A binder for this site on a bacterial tetratricopeptide repeat protein had to meet two kinds of chemistry at once: a helical patch of aromatic and aliphatic side chains, and a border of charged and polar ones. Covering the first could cost the second its hydrogen bonds to water. All structures described here, and every gain, loss or lack of change in binding, were estimated by computation and not measured.

Target sequence: MIKTDPENALFHYMLGLEYLKAEHSGKAVEPLRESIRIKPDYSAAYRELGKALEKEEQTSEAIEIYEKGIDVAEEQGDLQTAKEMRVFVKRLHKK

Starting minibinder, 89 residues: SAEAQKLVSSIQISQLKLVRNDPSYQALSFKDKSKVLDLIVEVAKKDKKEVKEEMAKNGGKKSPKEIKKEYLKRFKKKLKEVIEEVKNQ

Predicted complex (target, then binder):
């Protein structure tokens, strides 16, 4: 198996982010999933995928992605990203 | 190969930076930006295939840096064409 290519994951992440900036969250989902597939420890990609799923009104999936992203971010020492996703999960559970 | 994939990734990152920083793109509506992104994704897929094929020719006569320069120059021209087409739809 070829080693993870961080730049390939970055490309897909950036593409997803551009779709979100263009307010087309539905089209952001697959690039963000691909970024995570290539680089499973990419904390920011979980955060952005969760946001895209929220905007698509797929709240249960957004919570699942955020919760996994929290674990990943903590393992990576990215405590700020983990904190952000905890806030998002807490908000979604109060609905 | 790993070397070819690294070059492809480098090109694709640069392609997206060119899109997001293009003033004509920035001025588009959200709907038109999404249409440009759809078309640019197809251009990037085609370029990826061609770059991998060129790298597979045992390094060819061009360095990776020269290949990247050529594909980015071509992409800048294509981006202008794509933006104009989307504006005219």
């Amino acid at each position: 198996m070829i080693k993870t290519d961080p730049e390939n994951a970055l490309f897909h992440y950036m593409l997803g982010l551009e779709y979100l900036k263009a307010e087309h969250s539905g089209k952001a989902v697959e690039p963000l999933r691909e970024s995570i597939r290539i680089k499973p420890d990419y904390s920011a990609a979980y955060r952005e995928l969760g946001k895209a799923l929220e905007k698509e009104e797929q709240t249960s999936e957004a919570i699942e992605i955020y919760e996994k992203g929290i674990d990943v971010a903590e393992e990576q020492g990215d405590l700020q990203t983990a904190k952000e996703m905890r806030v998002f999960v807490k908000r979604l559970h109060k609905k | 190969s790993a070397e070819a994939q690294k070059l492809v990734s480098s090109i694709q990152i640069s392609q997206l930076k060119l899109v997001r920083n293009d003033p004509s793109y920035q001025a588009l509506s959200f709907k038109d930006k999404s249409k440009v992104l759809d078309l640019i994704v197809e251009v990037a897929k085609k370029d990826k295939k061609e770059v991998k094929e060129e790298m597979a020719k045992n390094g060819g006569k061009k360095s990776p840096k020269e290949i990247k320069k050529e594909y980015l120059k071509r992409f800048k021209k294509k981006l202008k064409e794509v933006i104009e087409e989307v504006k005219n739809q």

The minibinder faced the target with helices 1 and 3. Each variant was made from, and compared with, the best design up to that point, called the template.

S10A+L16N altered helix 1, where Ser10 grazed target Glu7 and Leu16 lay against target Phe11, Met14 and Leu15. Predicted binding was much weaker, and the variant could not be placed reliably. An amide facing three nonpolar side chains was the likelier cause, although the replacements were not separated.

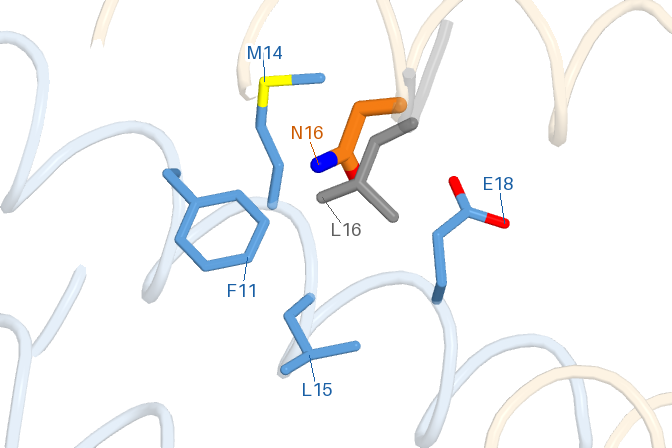
L16N overlaid on the template's pose near target Phe11, Met14, Leu15 and Glu18, with the old side chain gray, the new one orange and target residues blue. Throughout, dashed lines are the polar contacts of just the one model drawn; the text counts only contacts that most of the models share.

L37F exchanged a helix 3 leucine that rested on target Glu18 and Tyr19. This variant was predicted to bind far more weakly, with no dependable docking arrangement. Both residues are hydrophobic, so the larger, rigid ring probably had the wrong shape for the space.

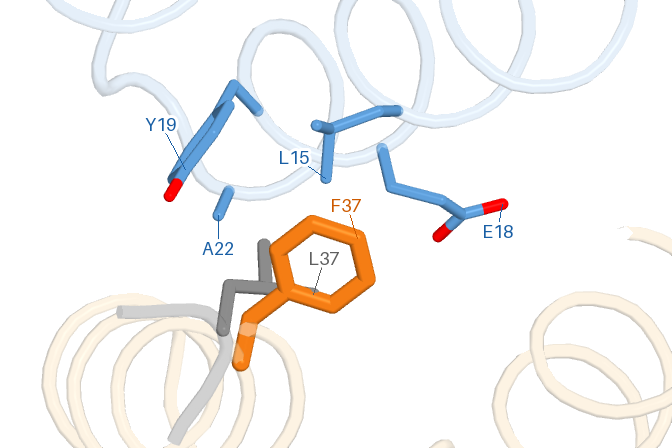
L37F with target Leu15, Glu18, Tyr19 and Ala22.

Binder Asp38, which hydrogen-bonded to target Tyr19 and formed a salt bridge with target Lys27, was replaced in D38W. By the model, the variant was much less likely to bind, and its position was uncertain. Tryptophan adds bulk and lacks the carboxylate that served both partners, which could explain the loss.

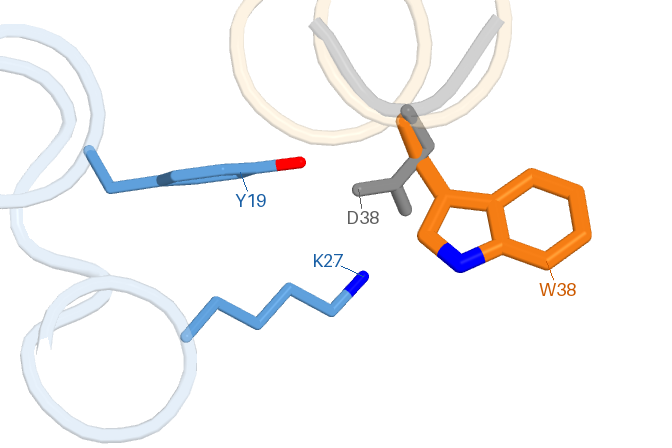
D38W overlaid on the template's pose, beside target Tyr19 and Lys27.

Q12H+D38S paired a small hydroxyl residue at that position with a replacement of Gln12, which leaned on target Phe11. Predicted binding fell steeply, and no trustworthy complex emerged. Serine was unlikely to crowd the site, so the missing charge was a plausible cause, but His12 may also have contributed.

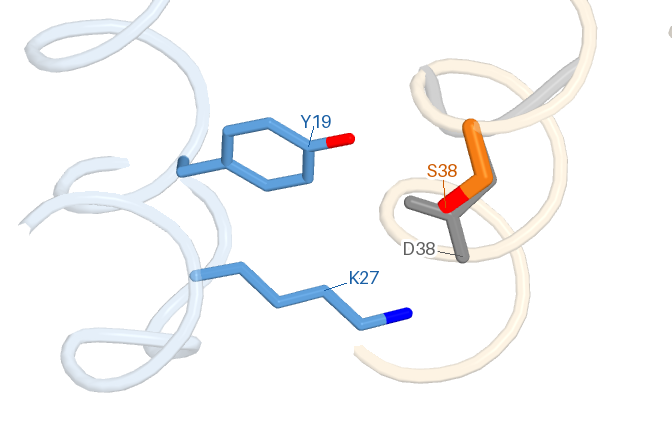
D38S overlaid on the template's pose, beside target Tyr19 and Lys27.

I13Q concerned the helix 1 isoleucine that touched target Glu7, Leu10, Phe11 and Met14. The variant was predicted to bind much more weakly and had no well-defined placement. A longer, polar side chain presumably suited this mostly nonpolar patch poorly, since burying an amide costs hydrogen bonds to water.

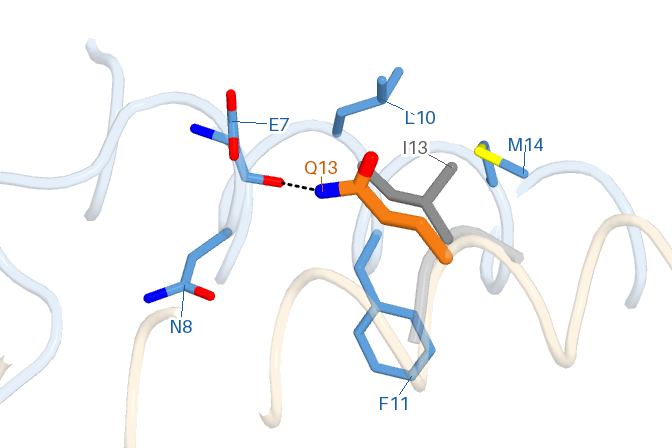
I13Q among target Glu7, Asn8, Leu10, Phe11 and Met14.

Q12M+I13F put hydrophobic replacements at two neighboring positions that both contacted target Phe11. The model rated binding far less likely and could not settle on an arrangement. Added hydrophobicity was not enough: the ring at position 13 may have been too large, though Met12 was not tested separately.

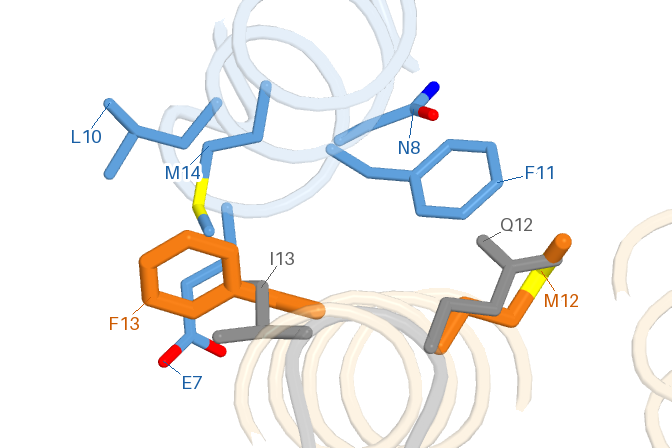
I13F and Q12M near target Glu7, Asn8, Leu10, Phe11 and Met14.

In helix 3, S34V replaced a serine lying against target His24. Much weaker binding was predicted, without a reliable bound structure. Valine lacks the hydroxyl and branches close to the backbone, and either difference might have been unwelcome at this polar edge.

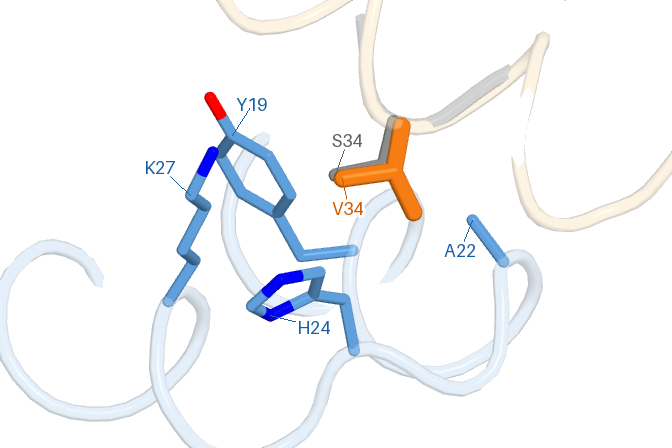
S34V overlaid on the template's pose, near target Tyr19, Ala22, His24 and Lys27.

I13E+L16D introduced acids at the two binder positions that shared target Phe11 and Met14. The variant was far less likely to bind, by the model, and its docking was unresolved. Charges are costly to bury on a nonpolar surface, and nearby target Glu7 and Glu18 may have added repulsion.

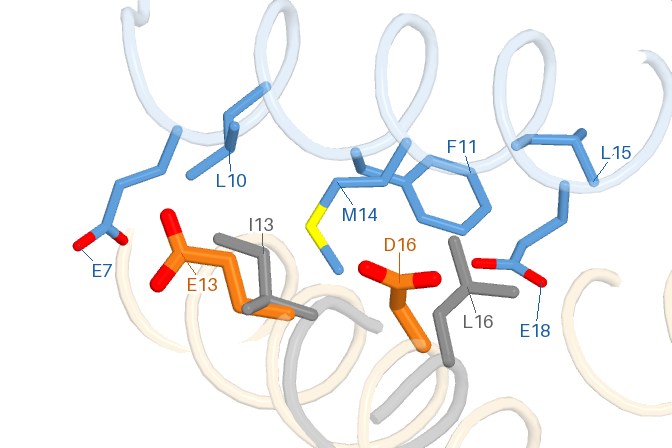
L16D and I13E overlaid on the template's pose, facing target Glu7, Leu10, Phe11, Met14, Leu15 and Glu18.

I13M+L16F gave the same pair, again over Phe11 and Met14, a longer chain and an aromatic ring. Predicted binding dropped sharply, leaving no credible placement. Since both remained nonpolar, the result suggested a problem of fit, without showing which replacement was responsible.

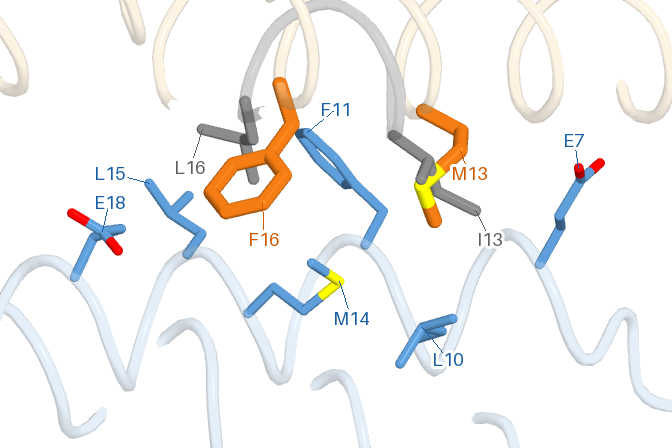
I13M and L16F facing target Glu7, Leu10, Phe11, Met14, Leu15 and Glu18.

I13V removed one carbon from the side chain touching target Glu7, Leu10, Phe11 and Met14. This variant was predicted to bind more tightly and became the template. Val13 kept the first three contacts and gave up Met14. Elsewhere, binder Ser9 gained packing against target Asn8, and binder Ser34 a hydrogen bond to target His24. A shorter branched residue may have let the helices seat better, consistent with the setbacks in every variant that carried a longer or bulkier one here.

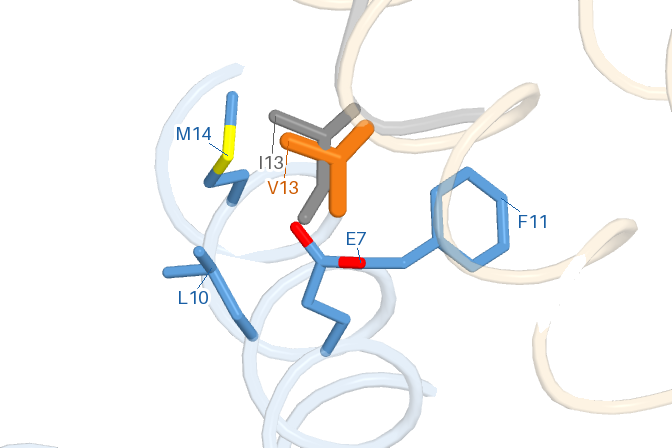
I13V with target Glu7, Leu10, Phe11 and Met14.

S14A+F30N combined a helix 1 serine that had no persistent target contact with a helix 3 phenylalanine lying on target Ala22 and Glu23. Predicted binding was stronger, and both replacements joined Val13 in the template. Asn30 touched the same two residues, while Ala14 stayed off the interface. A small amide may have suited the polar rim better than a ring, or alanine may have steadied its helix; the pairing left the credit undivided.

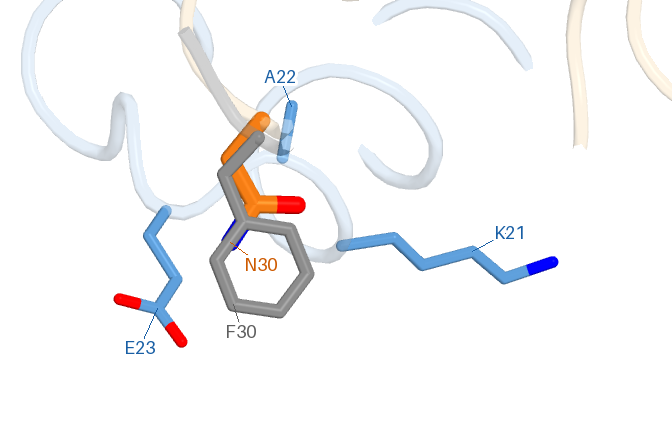
F30N near target Lys21, Ala22 and Glu23.

K6R replaced a helix 1 lysine that only brushed target Asp5 and Glu7. Predicted binding was essentially unchanged, and the template was retained. Arg6 rested against Asp5, but an exposed contact that preserved the charge apparently added little.

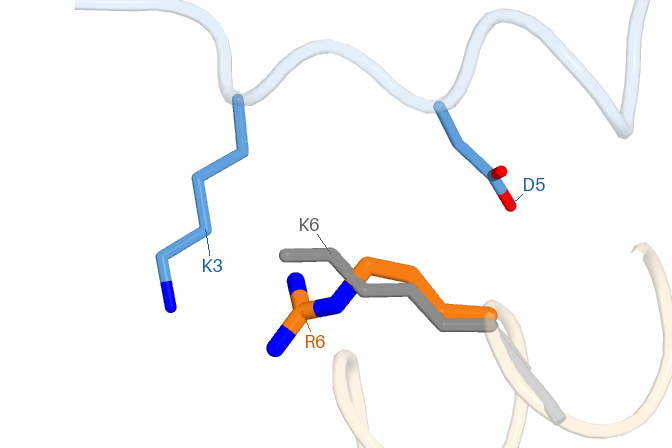
K6R near target Lys3 and Asp5.

N30Q+S34D lengthened the amide beside target Ala22 and Glu23 and put an acid in place of the serine hydrogen-bonded to target His24. The variant was predicted to bind far more weakly. Gln30 kept both neighbors. Asp34 still touched His24 but lost the hydrogen bond, and it formed a salt bridge with target Lys27, against which binder Asp38 no longer packed. Two acids may have competed for one lysine, although an effect of Gln30 could not be excluded.

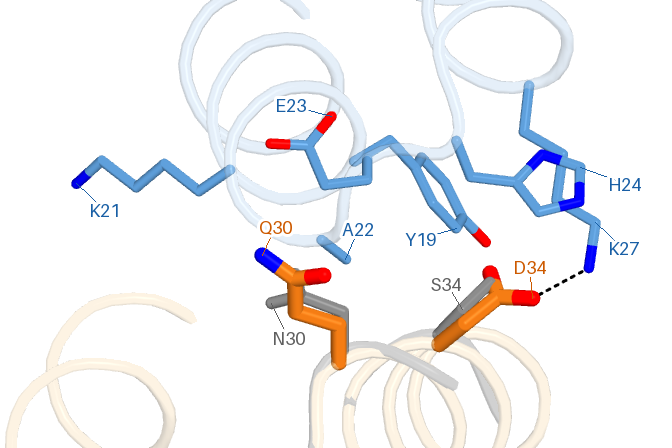
S34D and N30Q with target Tyr19, Lys21, Ala22, Glu23, His24 and Lys27.

D38F placed a phenyl ring where the aspartate had engaged target Tyr19 and Lys27. The model judged binding much less likely. Phe38 made only glancing contact with Tyr19, the salt bridge was gone, and binder Ser34 lost its hydrogen bond to His24. Together with the tryptophan and serine variants, this pointed to a need for the carboxylate.

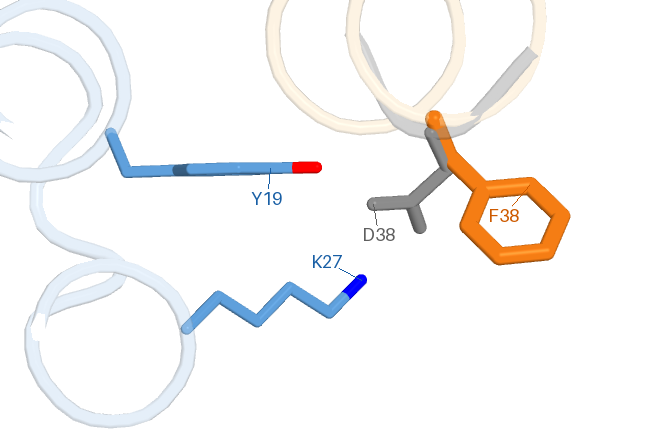
D38F beside target Tyr19 and Lys27.

K6R+K76R involved the lysine at the fringe of target Asp5 and Glu7, and another in helix 4 with no lasting target contact. The variant was about as likely to bind as the template, by the model, and was not adopted. Arg6 only skimmed the two acids and Arg76 stayed clear, so these conservative exchanges probably left the interface undisturbed.

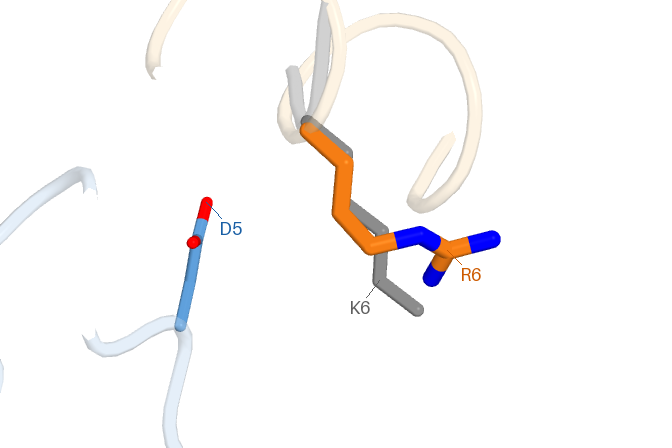
K6R near target Asp5.

L18I+P64N changed residues in helices 1 and 4, neither in regular contact with the target. Predicted binding stayed about level, and the template stood. The new side chains also remained away from the target, which likely explained the indifference.

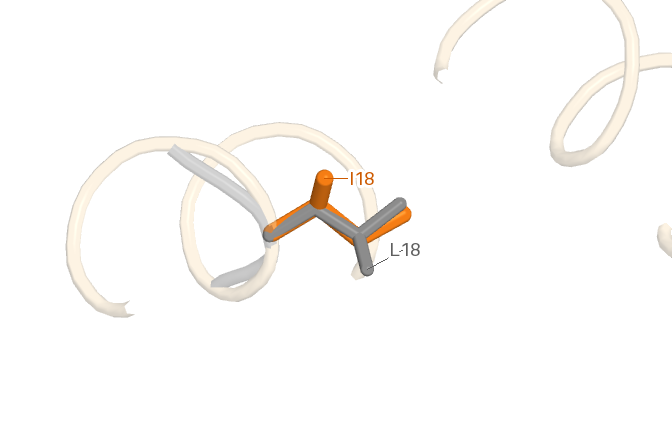
L18I, with no target residue near enough to be drawn.

Q5W+Q12E replaced two helix 1 glutamines, the first lightly touching target Asp5 and Asn8, the second lying on target Phe11. Weaker binding was predicted, and neither replacement was kept. Trp5 reached target Ile2, and Glu12 still contacted Phe11. These contacts did not explain the decline, though a charge beside the aromatic ring may have been unfavorable.

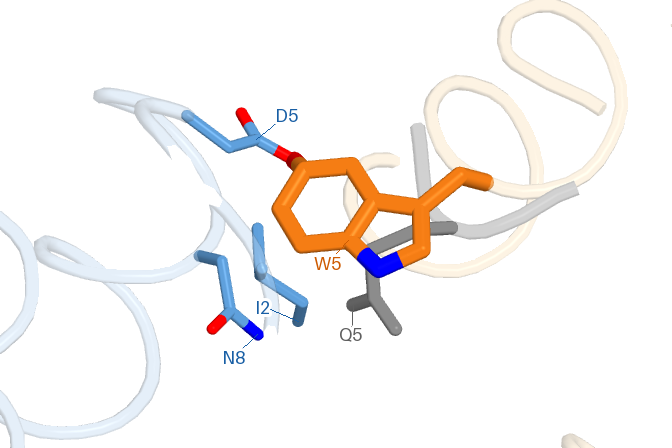
Q5W near target Ile2, Asp5 and Asn8.

The best design overall carried I13V+S14A+F30N. It was predicted to bind far more tightly than the starting minibinder, with a confidently modelled interface.

Final sequence: SAEAQKLVSSIQVAQLKLVRNDPSYQALSNKDKSKVLDLIVEVAKKDKKEVKEEMAKNGGKKSPKEIKKEYLKRFKKKLKEVIEEVKNQ

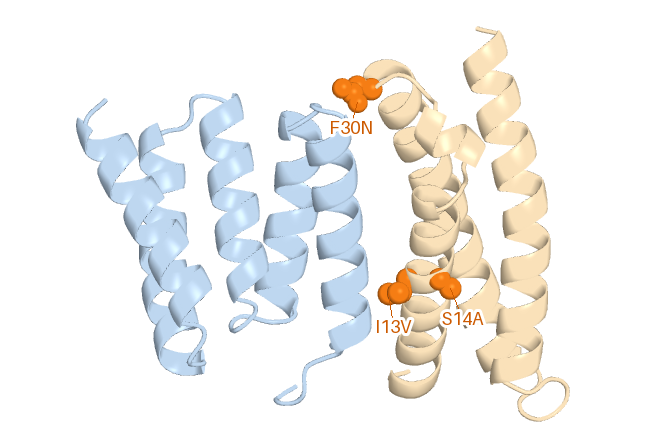
The final complex, with the target pale blue, the binder pale orange and side chains that differ from the start as orange spheres.

On the target's nonpolar patch, the predictions favored compact aliphatic side chains: binder Val13 against Leu10 and Phe11, Leu16 across Phe11, Met14 and Leu15, and Leu37 against Glu18 and Tyr19. Variants with aromatic rings at these binder positions, or polar groups at 13 and 16, all fared much worse, though position 16 was never changed alone. Binder Gln12 on target Phe11 was not improved upon.

At the border, the predictions favored specific polar partners: the binder's Asp38 carboxylate for target Tyr19 and Lys27, and its small Ser34 hydroxyl for His24. Asn30 beside target Ala22 and Glu23 was favored in combination with Ala14. Binder Ser9, Arg20 and Val41 completed the modelled interface, meeting target Asp5, Glu18 and Leu15 respectively, but were never varied. The predictions argued against added bulk in the center, removing the acid at 38, and possibly a second acid at 34, while peripheral exchanges such as lysine to arginine offered no gain.